The target was a helix-turn-helix transcriptional regulator from Bacillota.

Target sequence: MKLADMAVLCHVSPSYFSRIFTKETGENFSVFIPRLKMEWAKQLLETTELSVSQISNDLGFSEPSYFIKTFKKFERITPARYRQIYQR

Starting minibinder sequence: PTLDDMTANTAKLIKKLKKRAKKLFKKVKKSDSQQAKRRQKYIEVFFKMAKEQAQKIKADPNDAVAKDKLLITGYNLQQLLNQLEQDLAQ

Co-folded model of the target and the binder:
């Protein structure tokens, strides 16, 4: 998912979307999206049996290892450990 | 267009996507495609998150983070439903 894709959906220029997004949240799109993807990953780990590799790929990570590293940065544990603790 | 205009338009889009999803999920039930069944699970999770963001916006109309999350979730739901149609075409 890219800034330009969101701008098209919202019928605005990329520069306008970027400005409104940063103004309204205090955070630029490139910082916001990885954080949101980790929220998505948590929900998927908790409520589905989808593999970590499948989740990584569907969230747009080129390699599962980068997804795992990023997830650990935000959550302090691996996706697999998170699922073990929180799966519903 | 303001953030509120974009949010309102996305909420309308999500209603249309719910109708589209109902039709597609009936096809998934009849399908042997494991990829389609996995995709349906993703879509259901994202509709749940969209509902939660909409509830947050109703509770606090100044919650710009919830509004931005709704915009992005709506876009992702549209892409997931397009992918589900592709899964079912195989």
């Amino acid at each position: 998912m890219k800034l330009a894709d969101m701008a098209v959906l919202c019928h605005v220029s990329p520069s306008y979307f970027s400005r409104i997004f940063t103004k309204e949240t205090g955070e630029n799109f490139s910082v916001f999206i990885p954080r949101l993807k980790m929220e998505w990953a948590k929900q998927l780990l908790e409520t589905t049996e989808l593999s970590v590799s499948q989740i990584s790929n569907d969230l747009g990570f080129s390699e599962p290892s980068y997804f795992i590293k990023t997830f650990k940065k935000f959550e302090r544990i691996t996706p697999a450990r998170y699922r073990q603790i929180y799966q519903r | 267009p303001t953030l509120d205009d974009m949010t309102a338009n996305t909420a309308k889009l999500i209603k249309k996507l719910k109708k589209r999803a109902k039709k597609l999920f009936k096809k998934v039930k009849k399908s042997d495609s494991q990829q389609a069944k996995r995709r349906q699970k993703y879509i259901e999770v994202f509709f749940k998150m969209a509902k939660e963001q909409a509830q947050k916006i109703k509770a606090d109309p100044n919650d710009a983070v919830a509004k931005d999350k709704l915009l992005i979730t709506g876009y992702n739901l549209q892409q997931l439903l397009n992918q589900l149609e592709q899964d079912l075409a195989q």

Every structure and effect reported here was computed rather than measured.

Swapping in T73V left the binder with weaker predicted affinity. Thr73, on its third helix, only grazed target Trp40, whereas valine packed against it, and binder Leu71 gained contact with target Cys10. These added contacts did not explain the decline, and the starting design remained the current lead.

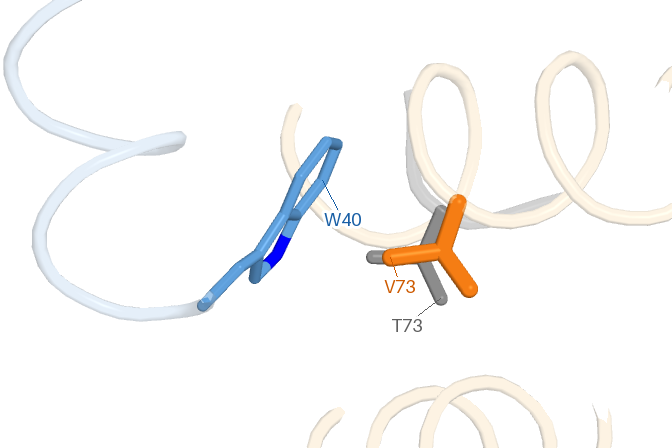
T73V beside target Trp40, with the old side chain in gray, the new one in orange and the target in blue. In every panel, a dashed line is a polar contact in that particular model; the discussion ignores those that don't recur across predictions.

The predicted affinity of the V45Q candidate, set against the current lead, came out far behind. Val45, on the binder's second helix, had rested against target Leu44. With glutamine the binder could not be placed reliably, so its contacts were unknown, but a longer, polar side chain plausibly suited this hydrophobic spot poorly.

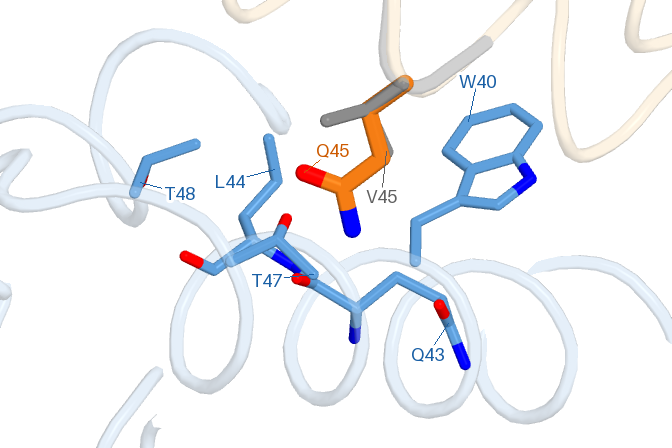
V45Q laid onto the earlier design's pose, near target Trp40, Gln43 and Leu44.

For the Y75L candidate, predicted affinity declined sharply. On the third helix, Tyr75 had lain against target Met1, Asp5, Met6 and Leu9 and hydrogen-bonded to Asp5. The leucine variant gave no dependable binding arrangement, which suggested that a smaller aliphatic group could not replace the broad phenolic ring.

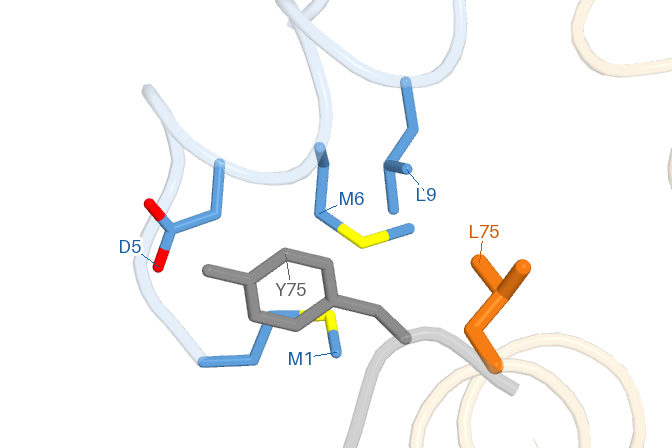
Y75L with target Met1, Asp5, Met6 and Leu9.

The binding prediction for Y42T was a large gain. Tyr42, on the second helix, had contacted target Leu44, Leu50 and Asp58, hydrogen-bonding to Asp58 and the backbone of Gln54 and Ile55. Threonine kept only Leu44 and Asp58, including the Asp58 bond. However, binder Arg38 now hydrogen-bonded to target Gln54, while binder Arg39 formed a hydrogen bond with target Asn57 and a salt bridge with Asp58. The smaller residue probably let these arginines reach their partners. This candidate became the current lead.

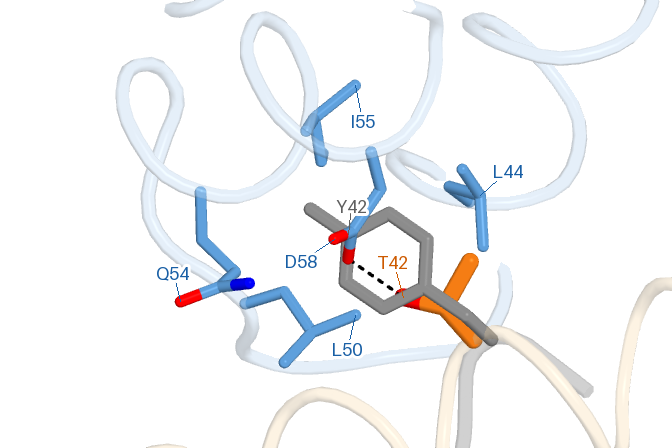
Y42T with target Leu44, Leu50, Gln54, Ile55 and Asp58.

When N76R was made, predicted binding stayed about level. Asn76, on the third helix, had touched target Trp40. Arginine also reached Met1 and Leu59 and hydrogen-bonded to the Asp58 backbone, but the wider contact brought no evident benefit and the mutation was not retained.

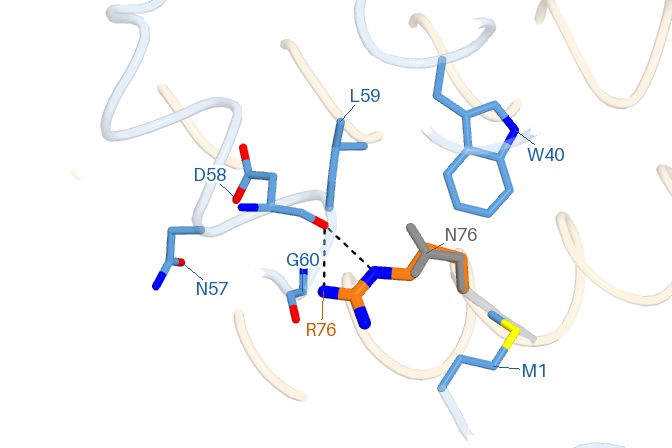
N76R with target Met1, Trp40, Asp58 and Leu59.

Introducing I72R gave a weaker predicted binder. From the third helix, Ile72 had sat among target Met1, Met6, Phe21, Phe32, Ile33, Leu36 and Trp40. Arginine kept these neighbours and added Phe17 and Phe29, but the cost of burying a charge in so hydrophobic a pocket probably outweighed the extra packing.

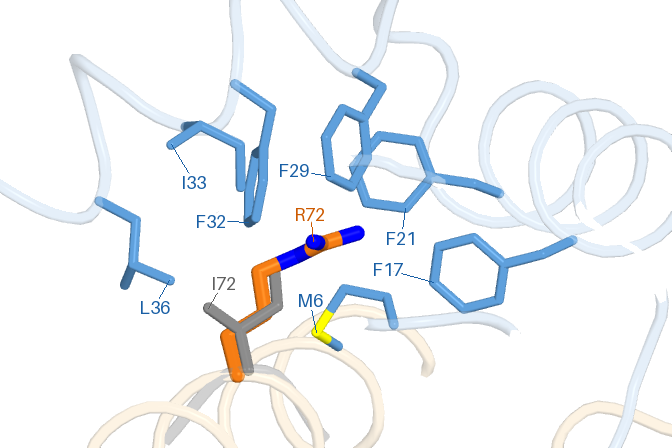
I72R among target Met6, Phe17, Phe21, Phe29, Phe32, Ile33 and Leu36.

In computed affinity, the F46Y candidate fell behind the current lead. Both rings at this second-helix position lay against target Trp40 and Leu59, and binder Thr73 gained packing with Trp40. The contacts offered no explanation, although the added hydroxyl may have been poorly accommodated in nonpolar surroundings.

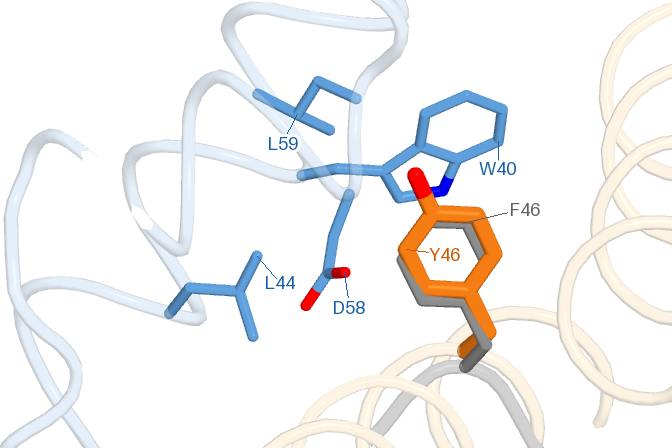
F46Y with target Trp40, Leu44, Asp58 and Leu59.

For the F46D candidate, modelled affinity dropped steeply. Where phenylalanine had packed against target Trp40 and Leu59, aspartate scarcely reached Trp40, and binder Arg39 lost its hydrogen bond to target Asn57. Together with the tyrosine result, this implied that position 46 needed nonpolar bulk and that a short, charged group was especially costly.

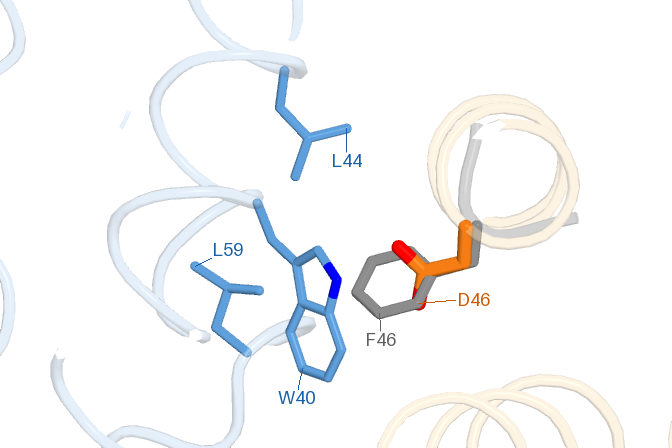
F46D with target Trp40, Leu44 and Leu59.

The predicted effect of T42E on binding was a loss. Glutamate exchanged threonine's contact with target Leu44 for Leu50 and, instead of hydrogen-bonding to Asp58, placed a negative charge beside it. Binder Arg38 and Arg39 lost their hydrogen bonds to target Gln54 and Asn57, and binder Lys41 left Leu50. Repulsion was a likely cause, perhaps compounded, as with tyrosine, by excess length.

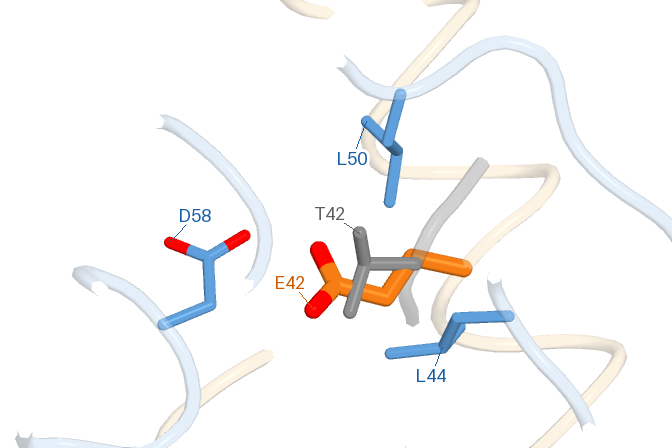
T42E with target Leu44, Leu50 and Asp58.

When D68F was made, predicted binding went up. Asp68, on the third helix, had contacted target Phe21 and Thr25, and phenylalanine extended this to Phe17, Ile20 and Glu24. Binder Met6 also reached target Ile20, although binder Leu71 and Ile72 lost contact with target Cys10 and Phe21, respectively. An aromatic ring presumably suited this largely hydrophobic patch better than a carboxylate near Glu24. The mutation joined Y42T in the current lead.

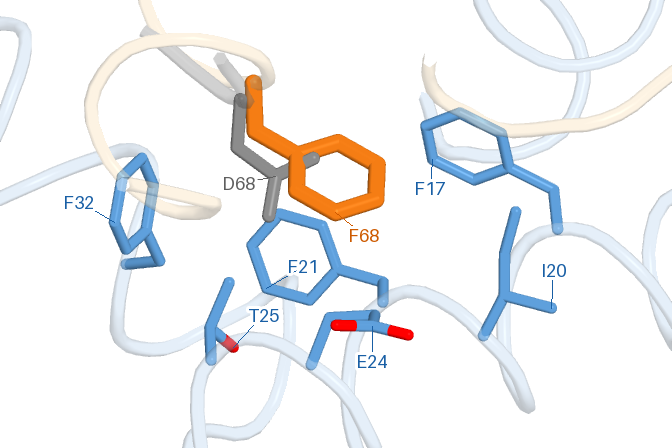
D68F with target Phe17, Ile20, Phe21, Glu24 and Thr25.

Swapping in L80Y left predicted binding about as strong as before. Leu80, on the third helix, had touched target Asp58, and tyrosine added a hydrogen bond to that residue's backbone. Binder Arg39 and Phe46, however, lost their respective interactions with target Asn57 and Leu59, possibly cancelling the benefit. Leucine was kept.

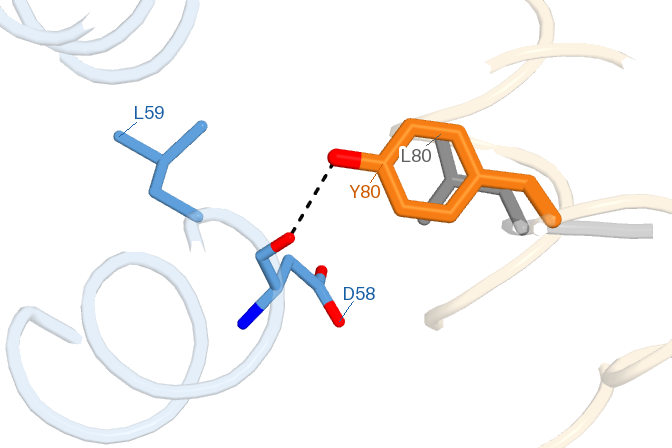
L80Y with target Asp58 and Leu59.

The modelled affinity of the I72V candidate came out roughly even with the current lead. Valine preserved isoleucine's pocket contacts except target Phe32, which also parted from binder Val65 but met binder Phe68 instead. The pocket thus appeared to tolerate a slightly smaller hydrophobic residue, though the mutation was not carried forward.

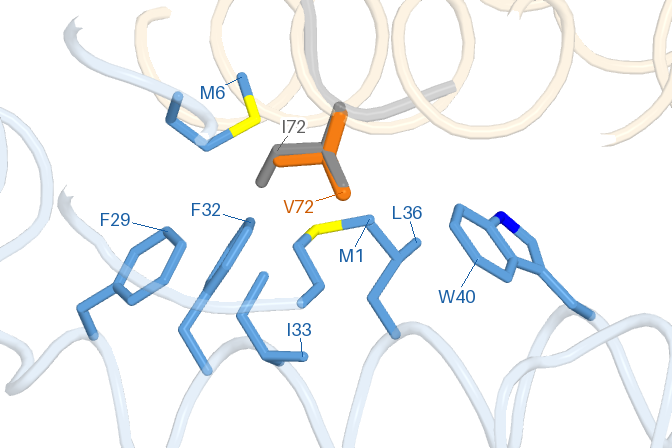
I72V among target Met1, Met6, Phe32, Ile33, Leu36 and Trp40.

For the Q78F candidate, predicted affinity held steady. Gln78, on the third helix, only brushed target Leu9, and phenylalanine found no consistent partner. Hydrophobic bulk seemed to offer little at the margin of the interface, and glutamine remained.

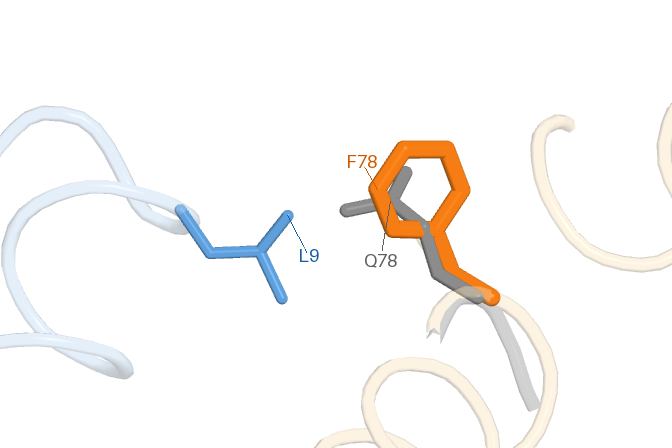
Q78F with target Leu9.

The binding prediction for R38F was essentially no change. Like arginine, phenylalanine at this second-helix position lay against target Leu50 and Gln54, but it lacked the hydrogen bond to Gln54. Either that bond contributed little or the ring compensated for it. The current lead kept arginine.

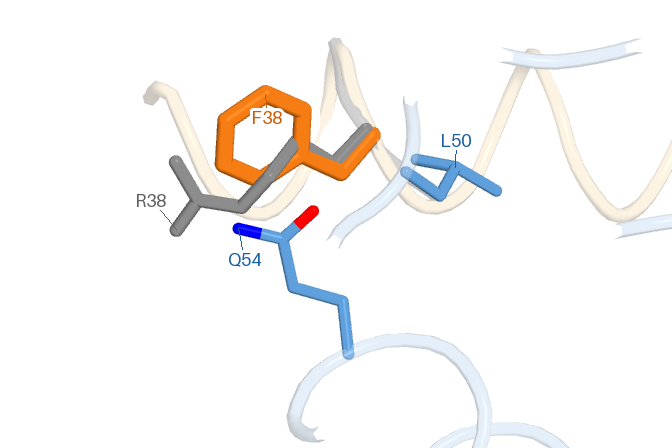
R38F with target Leu50 and Gln54.

When L3K was made, computed binding scarcely moved. Lysine, on the first helix, retained leucine's contact with target Glu24 and added a salt bridge. Binder Pro1, Met6 and Leu71 gained packing with target Tyr16, Phe17 and Met6, respectively, while binder Phe68 lost target Ile20. Competition from water may have limited the salt bridge's value, and the mutation was not adopted.

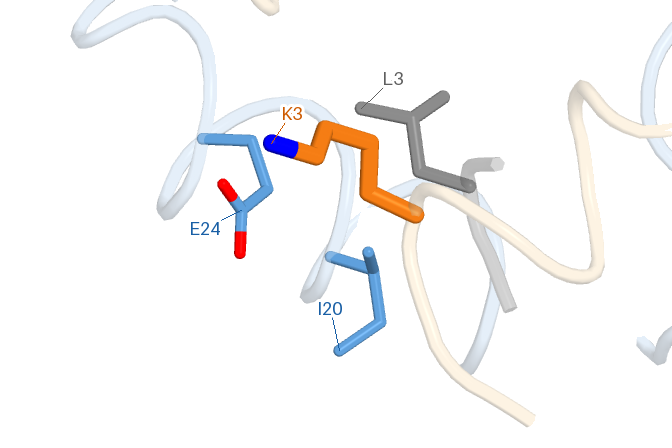
L3K with target Ile20 and Glu24.

Substituting P1V gave a binder of similar predicted strength. In the amino-terminal loop, valine matched proline's contact with target Val12 and its backbone hydrogen bond to Tyr16, although binder Met6 lost touch with target Ile20. A bond made by the backbone would be expected to depend little on the side chain. Proline was retained.

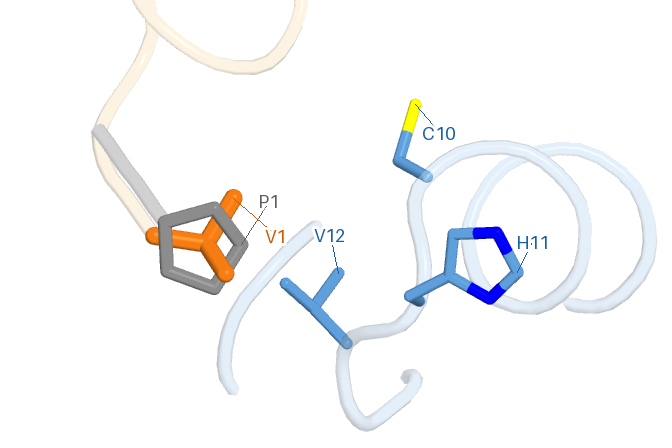
P1V with target Cys10, His11 and Val12.

The best design overall was Y42T/D68F, which had a confidently modelled interface and was predicted to bind far better than the start.

Final sequence: PTLDDMTANTAKLIKKLKKRAKKLFKKVKKSDSQQAKRRQKTIEVFFKMAKEQAQKIKADPNDAVAKFKLLITGYNLQQLLNQLEQDLAQ

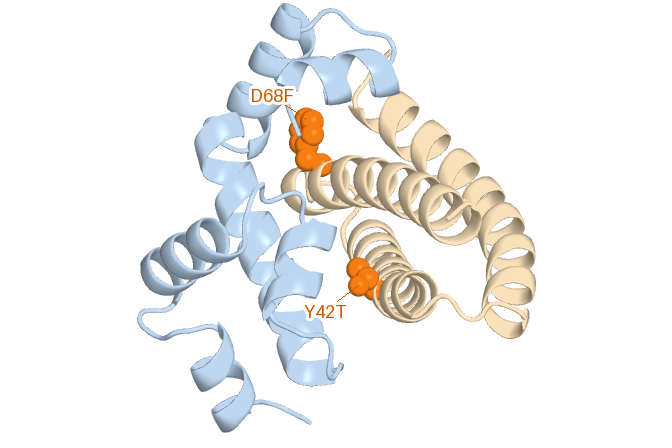
The whole final complex, with the target in pale blue, the binder in pale orange and the Y42T/D68F side chains as orange spheres.

Taken together, the predictions favored a binder whose second and third helices covered the target's hydrophobic surface. On the second helix, this meant valine at position 45 against target Leu44 and phenylalanine at 46 against Trp40 and Leu59. On the third, it meant phenylalanine at 68 against target Phe17 and Phe21, isoleucine or valine at 72 in the hydrophobic pocket, and tyrosine at 75 over target Met1, Met6 and Leu9. Beside target Asp58, they favored a small, neutral hydrogen-bonding residue at 42, which apparently left room for binder Arg39 to form a salt bridge.

The predictions disfavored charge at binder position 72, polar groups at 45 or 46, an acid or a bulky ring at 42, valine at 73 and leucine at 75. The mutations tried at positions 1, 3, 38, 76, 78 and 80 made little difference, and additional contacts alone were a poor guide to stronger predicted binding.